The target was a glyoxalase/bleomycin resistance protein/dioxygenase from Cyanophyceae.

Target sequence: MHHVSIRTADIFRSIAFYGLLGFEVEERFTTGMTLACWLAGALGRIELIQIPEPKPAPDAWLDEHYTGYYHTSFLVDDVAATVERLAAAGVPVLLEPRPQQIGERTYMVAFIVDPDGLPIELLAAA

Starting nanobody, numbered sequentially along the chain: QVQLQESGGGLVQAGGSLRLSCAASGQINSNYVMGWFRQAPGKEREFVALISLRDGLAYYADSVQGRFTISRDNAETTVYLQMNSLKPEDTAVYYCAAYPILESPSEKRYYYWGQGTQVTVSS

Predicted complex (target, then binder):
């Protein structure tokens, strides 16, 4: 997989946000009034595309009946510490860190939201 | 409301340099993006360079990367565009632009525009 593509209302806000997760701008692209970039991190690449006239996405977190992409999940060393750091930077938290049984294993799990309302799971082996 | 005043345009030979300035006044703060767009005759307005007043992150069009540098002075609410190695294809009216960083996808982006300043690059 080369990247996940995310349409964003404001690419400057999104670049700053994904920087908190260790992503850095790799390459920038433009077409007219549309700004785009690739962000590279240890876990892969994100494409951001700023759309000139944004509209809110459906809220997949609150309405489980929407199909399609739901969330991304990032493996982190310490979920609680990561959430604390992101919350201090003003990132909304959808689900506070807690142990979660997934299959036969227990993980530490939390959810945050990206600048455009997209859920992001933070995950660590418990 | 935000008012933008450009200066520094003019006529220059290819390979030369110019420095554009844009001073902003009104209800503008560090949560704004400022920068430059340009429009050549018969063409659509196109992105040149933007800088976030919040953190100084800069963004450049591919056609000017490495030749143009945008910078900010938050104390004066002013941005500058240093244009080096100018080419005839850089000839355009350069517009200063500003908009608030959108804090929600439900917000509409509204650009404030200056009057424009002519840059003419002769061969």
């Amino acid at each position: 997989m080369h990247h996940v593509s995310i349409r964003t209302a404001d690419i400057f806000r999104s670049i700053a946000f994904y920087g908190l997760l260790g992503f850095e701008v790799e390459e920038r692209f433009t077409t007219g009034m549309t700004l785009a970039c690739w962000l590279a991190g240890a876990l892969g690449r994100i494409e951001l595309i700023q759309i000139p006239e944004p509209k809110p996405a459906p809220d997949a977190w609150l309405d489980e009946h929407y199909t399609g992409y739901y969330h991304t999940s990032f493996l982190v060393d310490d979920v609680a510490a990561t959430v604390e750091r992101l919350a201090a930077a003003g990132v909304p938290v959808l689900l506070e860190p807690r142990p979660q049984q997934i299959g036969e294993r227990t993980y530490m799990v939390a959810f945050i939201v990206d600048p455009d309302g997209l859920p992001i799971e933070l995950l660590a082996a418990a | 409301q935000v008012q933008l005043q450009e200066s520094g345009g003019g006529l220059v030979q290819a390979g030369g340099s110019l420095r554009l300035s844009c001073a902003a006044s009104g209800q503008i703060n560090s949560n704004y993006v400022m920068g430059w767009f340009r429009q050549a005759p018969g063409k659509e307005r196109e992105f040149v360079a933007l800088i976030s007043l919040r953190d100084g992150l800069a963004y450049y069009a591919d056609s000017v990367q490495g030749r143009f540098t945008i910078s900010r002075d938050n104390a004066e609410t002013t941005v500058y565009l240093q244009m080096n190695s100018l080419k005839p294809e850089d000839t355009a009216v350069y517009y200063c632009a500003a908009y608030p960083i959108l804090e929600s996808p439900s917000e509409k982006r509204y650009y404030y525009w200056g009057q424009g300043t002519q840059v003419t690059v002769s061969s």

The structures and binding effects described here were all predicted by computation, and none was measured.

The sequence containing Val33→Thr and Pro100→Gly was predicted to bind the target far more loosely than the starting design. In CDR1, Val33 had rested against target Phe12, while Pro100 in CDR3 had only grazed target Asp10. The variant could not be placed reliably on the target. A hydroxyl beside the aromatic ring or a more flexible loop might have been responsible, and the starting design remained the parent sequence.

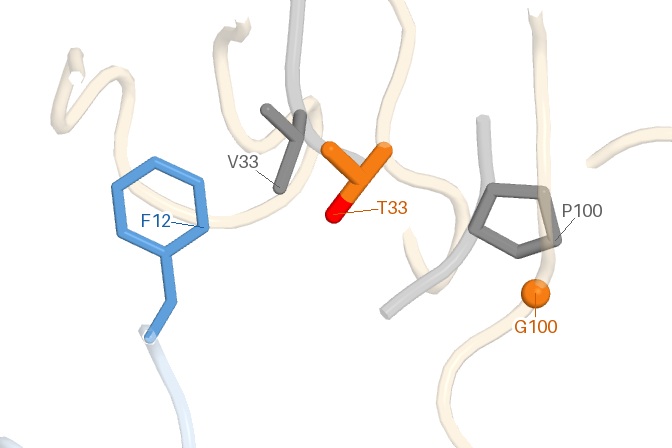
Val33→Thr and Pro100→Gly with target Phe12, showing old side chains in gray, new ones in orange and target residues in blue. These views use one predicted model apiece and draw its polar contacts as dashes; the discussion ignores those that don't recur across predictions.

Leu57→Ile was evaluated next, and this binder was predicted to bind more strongly than the parent sequence. Both side chains at this CDR2 position lay against the target's helical Phe12 and Ile15. Elsewhere, binder Phe47 reached target Met33, binder Tyr59 packed against target Ala36, and the backbone of binder Tyr60 hydrogen-bonded to target Thr30, while binder Ser106, Arg109 and Tyr111 lost packing contacts. The β-branched isoleucine may have reseated the nanobody while preserving the hydrophobic contact. The mutation was carried forward.

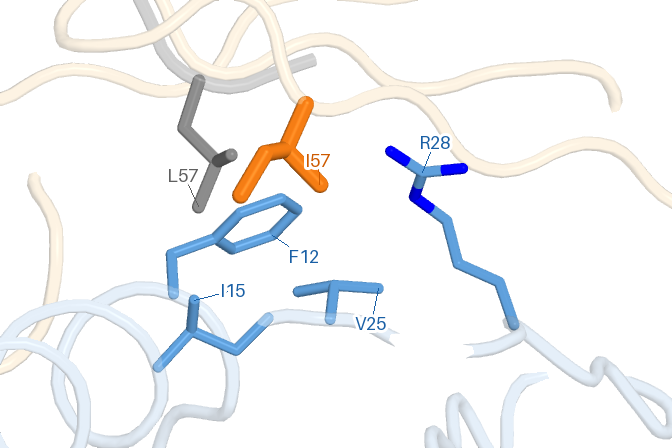
Leu57→Ile with target Phe12, Ile15, Val25 and Arg28.

With Ser104→Thr, predicted affinity was lowered relative to the parent sequence. Either residue only brushed target Arg13, and a new hydrogen bond from the backbone of binder Leu102 to that arginine did not compensate. The contacts did not explain the loss, and serine was retained.

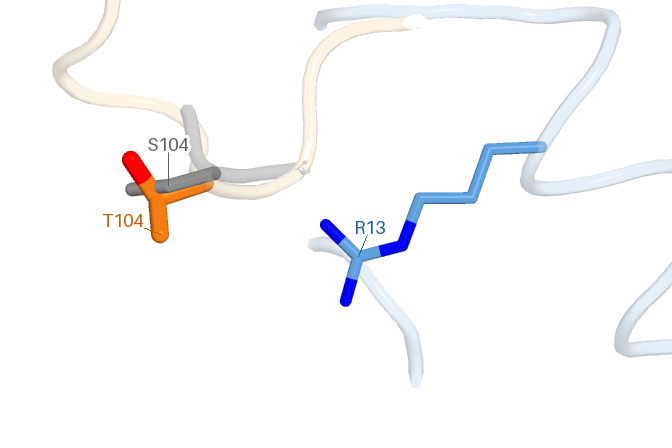
Ser104→Thr with target Arg13.

Computed binding strength for the Pro105→Leu variant was far lower than for the parent sequence. Leucine met target Asp116 just as proline had. Because proline restricts the backbone, its value may have lain in shaping CDR3, which a larger hydrophobic side chain could not replace. The mutation was discarded.

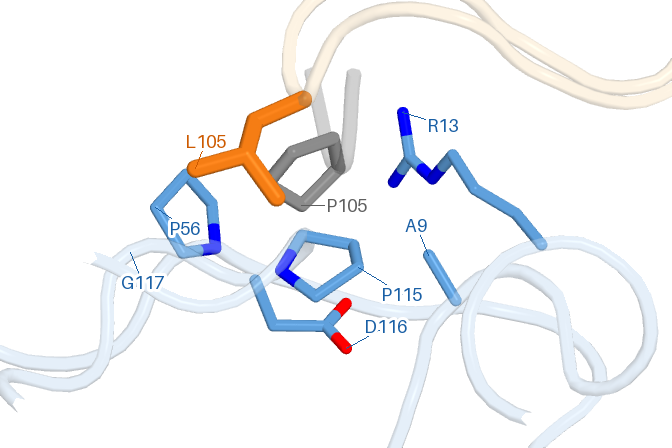
Pro105→Leu with target Ala9, Arg13, Pro56, Pro115 and Asp116.

Relative to the parent sequence, Ala58→Pro with Leu102→Pro was expected to bind about the same. Binder Pro58 packed against target Arg28 and made a backbone hydrogen bond to it, where alanine had scarcely reached. Binder Pro102, lacking an amide hydrogen, still touched target Asp10 but lost the backbone hydrogen bond to it and the contact with target Ala9. A gain and a loss may have cancelled, and neither mutation was kept.

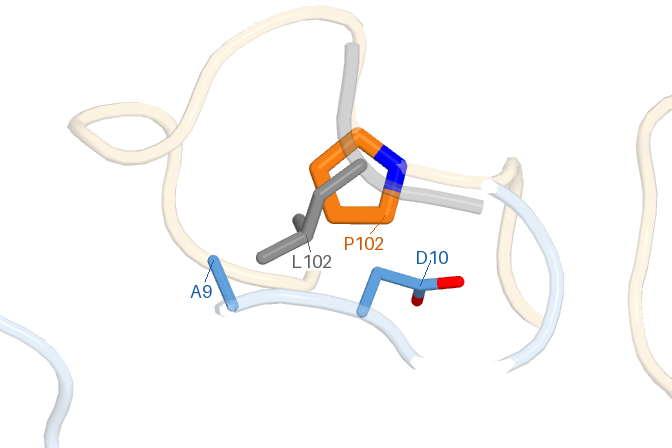
Leu102→Pro with target Ala9 and Asp10.

When Tyr59→Val was examined, modelled binding was greatly diminished. The CDR2 tyrosine had contacted target Ile11, Phe12, Arg28, Leu35 and Ala36, and hydrogen-bonded to the backbone of Ala36. Valine reached only Phe12 and Arg28, and the bond between binder Tyr60 and target Thr30 also disappeared. A short side chain apparently could not bridge the target's helix and strands, so tyrosine stayed.

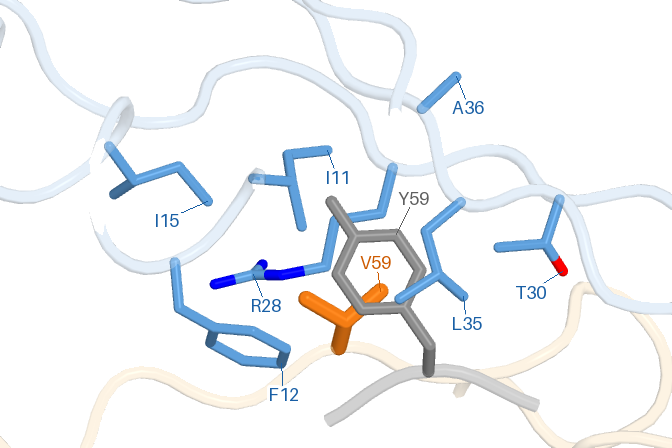
Tyr59→Val with target Ile11, Phe12, Ile15, Arg28, Thr30, Leu35 and Ala36.

The sequence containing Tyr111→His was predicted to bind far more loosely than the parent sequence and was set aside. Binder Tyr111 had only skimmed target Met33, and the smaller, more polar histidine made no persistent contact. So marginal a contact did not account for the size of the effect.

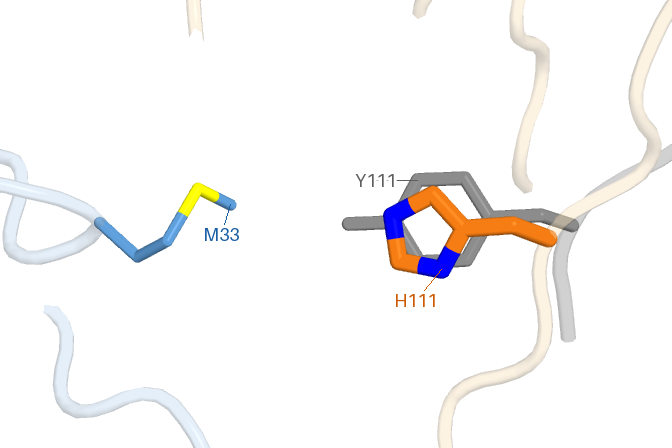
Tyr111→His with target Met33.

Leu102→Gly and Tyr111→Phe were evaluated together, giving a binder computed to bind far more weakly than the parent sequence. Glycine made backbone hydrogen bonds to target Asp10 and Arg13 but gave up leucine's packing against target Ala9 and Asp10. Phenylalanine lost the faint contact with target Met33. Reduced packing, a looser loop or the missing tyrosine hydroxyl could each have contributed, and both mutations were dropped.

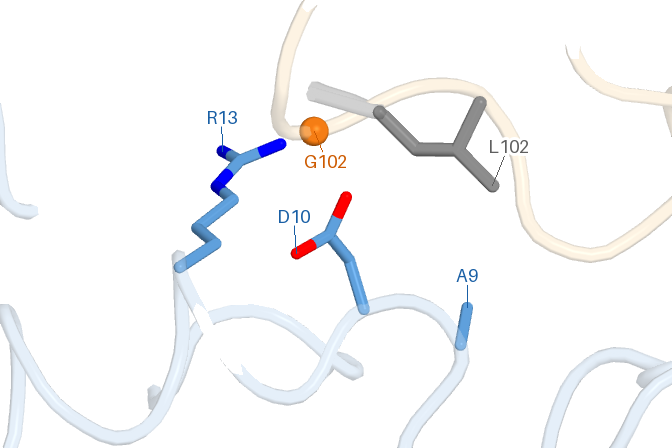
Leu102→Gly with target Ala9, Asp10 and Arg13.

With Tyr99→Phe and Ser104→Gly, predicted affinity was sharply lowered relative to the parent sequence. Binder Tyr99 had lightly touched target Asp10, Phe12 and Gln50, as binder Ser104 had touched target Arg13. No dependable arrangement of the complex emerged. Glycine may have loosened CDR3, but its effect could not be separated from that of phenylalanine, and the parent sequence stood.

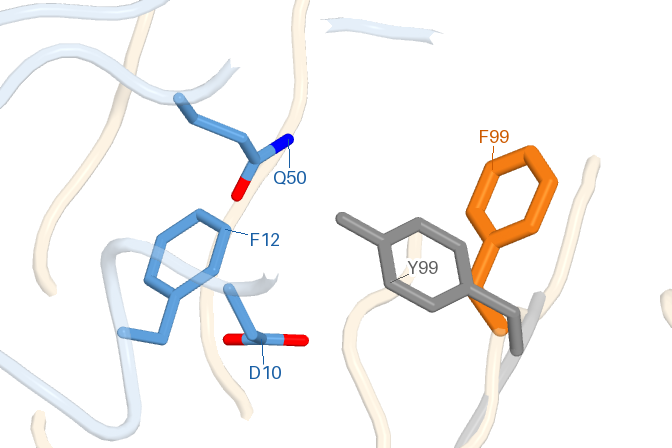
Tyr99→Phe, laid onto the pose of the parent sequence, with target Asp10, Phe12 and Gln50.

Predicted binding strength for the Ala58→Trp variant was higher than for the parent sequence. Where alanine had hardly met target Arg28, tryptophan packed against this strand residue and formed a backbone hydrogen bond to it. A broad indole ring suits both the aliphatic stem and the flat charged tip of arginine, which plausibly explained the gain. This variant became the parent sequence.

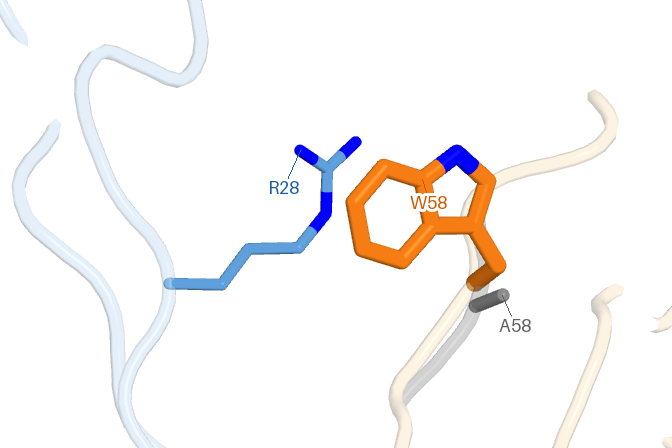
Ala58→Trp with target Arg28.

Relative to the parent sequence, Asn29→Ser was expected to bind about equally well. Neither residue at this CDR1 position made lasting contact with the target, consistent with a neutral exchange of small polar side chains. The mutation was not adopted.

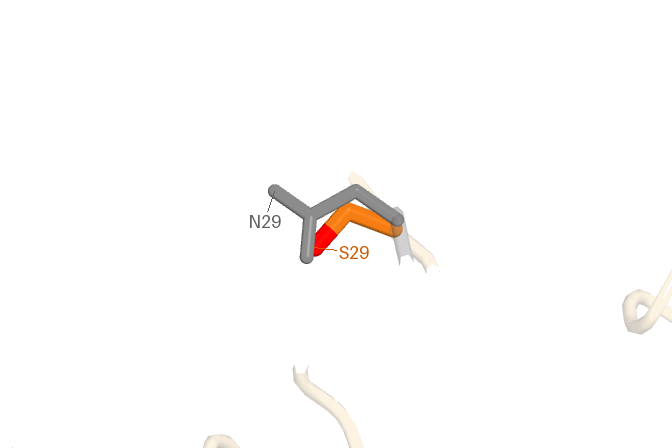
Asn29→Ser, with no target residue near enough to be drawn.

Tyr59→Trp was examined together with Arg109→Asn, and modelled binding was severely diminished. Tryptophan additionally reached target Ile15 and Cys37 but lost tyrosine's hydrogen bond to the backbone of target Ala36. The short, neutral asparagine replaced neither arginine's salt bridge with target Asp10 nor its hydrogen bond to the backbone of target Ala9. Wider packing seemingly did not offset these polar losses, although neither mutation could be blamed alone. Both were rejected.

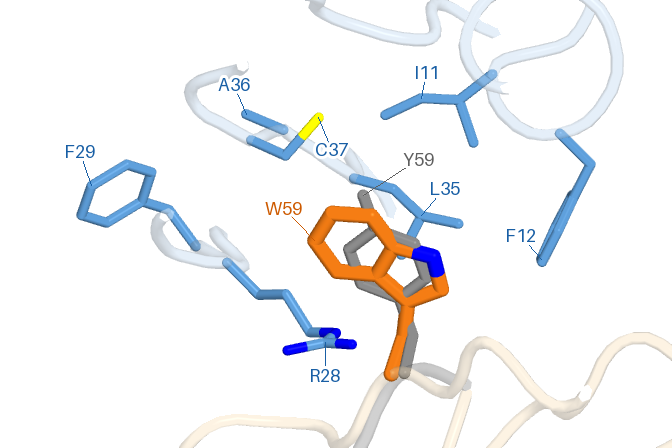
Tyr59→Trp with target Ile11, Phe12, Arg28, Phe29, Leu35, Ala36 and Cys37.

The sequence containing Arg54→Lys and Tyr99→Arg was predicted to bind more tightly than the parent sequence. Binder position 54 remained at the fringe of target Ala16, whereas Arg99 replaced tyrosine's glancing contacts with a salt bridge to target Asp10. Binder Arg109 gave up its own bridge to that aspartate, packed against target Gln50 and hydrogen-bonded to the backbones of target Ile51 and Pro52. Binder Ile101 lost contact with target Asp10 and Phe12. The new arginine may have freed Arg109 to engage the neighbouring loop, although it was not tested alone. Both mutations were carried forward.

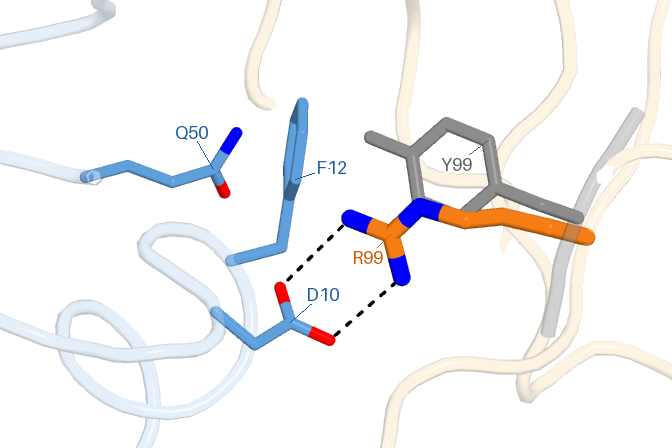
Tyr99→Arg with target Asp10, Phe12 and Gln50.

On evaluation, the Leu50→Tyr binder was computed to bind far more weakly than the parent sequence. Leucine had sat against target Phe12, and the variant yielded no trustworthy binding geometry. The larger, rigid ring may have crowded a phenylalanine already surrounded by binder side chains. Leucine was retained.

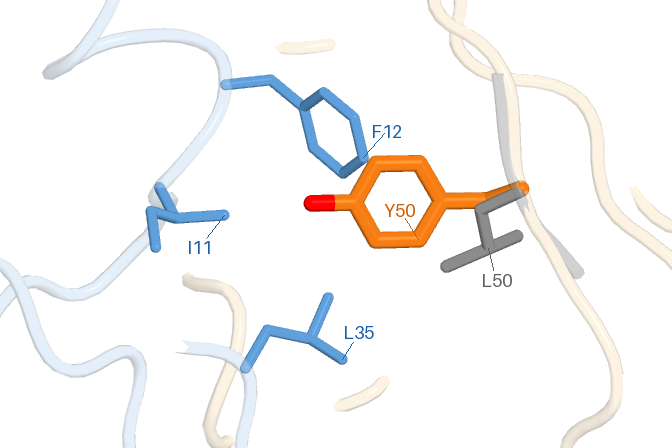
Leu50→Tyr, laid onto the pose of the parent sequence, with target Ile11, Phe12 and Leu35.

With Glu103→Trp, predicted affinity fell far below that of the parent sequence. The backbone hydrogen bond from binder Glu103 to target Arg13 gave way to a faint contact, and binder Leu102 no longer packed against target Ala9. The bulky ring may have displaced the loop, and it also removed a negative charge near the arginine. Glutamate stayed.

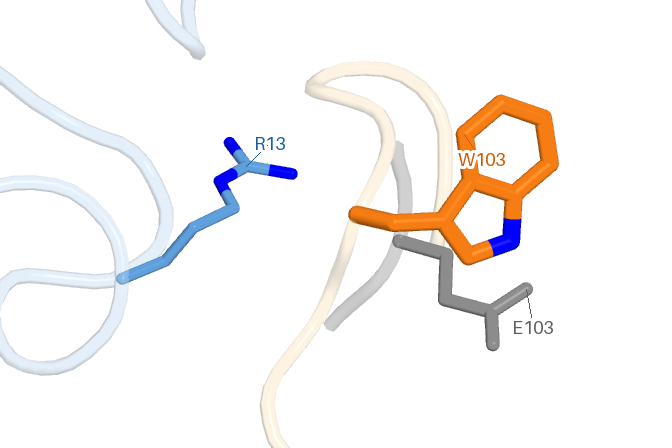
Glu103→Trp with target Arg13.

Computed binding strength for the variant with Ser52→Asn and Arg109→Gln was roughly level with the parent sequence. Binder Asn52 kept serine's contact with target Phe12. Glutamine lost the hydrogen bonds to the backbones of target Ile51 and Pro52, but preserved that to target Ala9 and added one to target Gln50. A long, neutral donor thus appeared adequate in this pairing, though neither mutation was adopted.

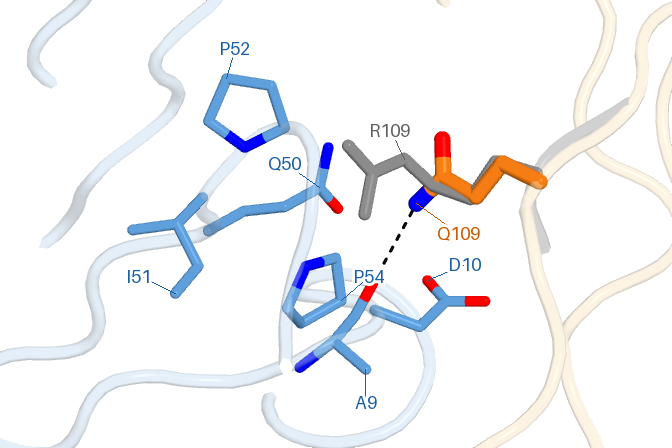
Arg109→Gln with target Ala9, Asp10, Gln50, Ile51, Pro52 and Pro54.

Relative to the parent sequence, Arg109→Trp was expected to bind worse. Tryptophan still hydrogen-bonded to the backbone of target Ala9 but no longer engaged target Gln50, Ile51 or Pro52. Other CDR3 contacts shifted, with binder Pro105 leaving target Asp116. A rigid ring with a single donor probably suited this polar site less well than arginine or glutamine, and it was not kept.

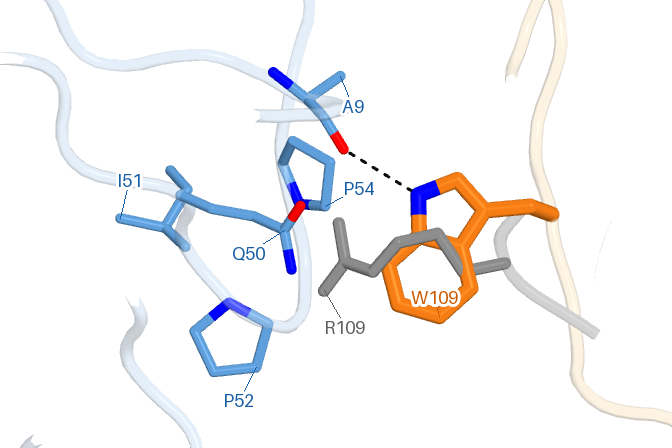
Arg109→Trp with target Ala9, Gln50, Ile51, Pro52 and Pro54.

When Trp58→Glu was examined, modelled binding was diminished. Glutamate preserved the backbone hydrogen bond to target Arg28 but lost the packing and, despite its opposite charge, formed no salt bridge. This suggested that side-chain packing mattered here beyond the backbone bond, and tryptophan was retained.

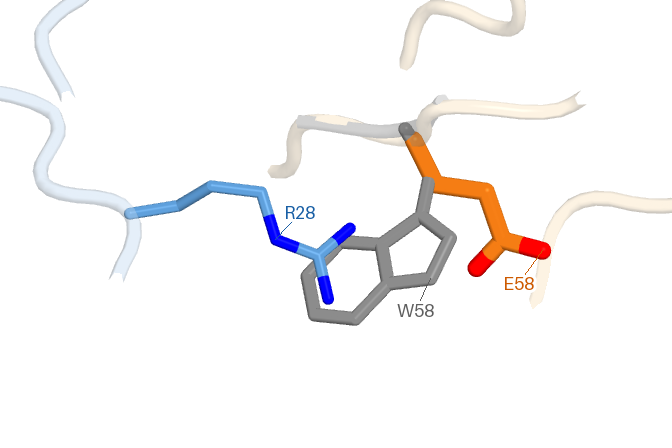
Trp58→Glu with target Arg28.

The best design overall carried Arg54→Lys, Leu57→Ile, Ala58→Trp and Tyr99→Arg. It had a confidently modelled interface and was predicted to bind far better than the starting nanobody.

Final sequence: QVQLQESGGGLVQAGGSLRLSCAASGQINSNYVMGWFRQAPGKEREFVALISLKDGIWYYADSVQGRFTISRDNAETTVYLQMNSLKPEDTAVYYCAARPILESPSEKRYYYWGQGTQVTVSS

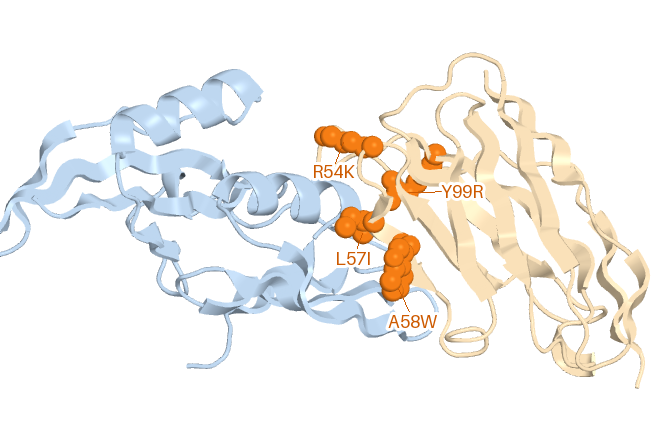
The final complex, with the target in pale blue, the binder in pale orange and side chains that differ from the start as orange spheres.

Taken together, the predictions favored a binder that surrounded target Phe12 with compact, mostly hydrophobic side chains, supplied by Val33, Leu50, Ser52 and Ile57. Along the target's strands, they favored a broad aromatic residue at binder position 58 against target Arg28, and tyrosine at position 59 for both packing and a hydrogen bond to target Ala36. Binder framework residues Phe47 and Tyr60 extended this surface. In CDR3, the preferred arrangement placed a positive charge at position 99 against target Asp10 and a long, flexible hydrogen-bond donor at position 109. Binder Leu102 and Glu103 held target Asp10 and Arg13 through their backbones, and binder Pro105 met target Asp116.

The predictions disfavored large aromatic residues at binder positions 50, 103 and 109, a short side chain at 59, and glutamate in place of the ring at 58. They also disfavored every tested variant that replaced binder Ser104, Pro105 or Tyr111, suggesting that CDR3 residues with little direct contact could still matter, perhaps by maintaining the shape of the loop.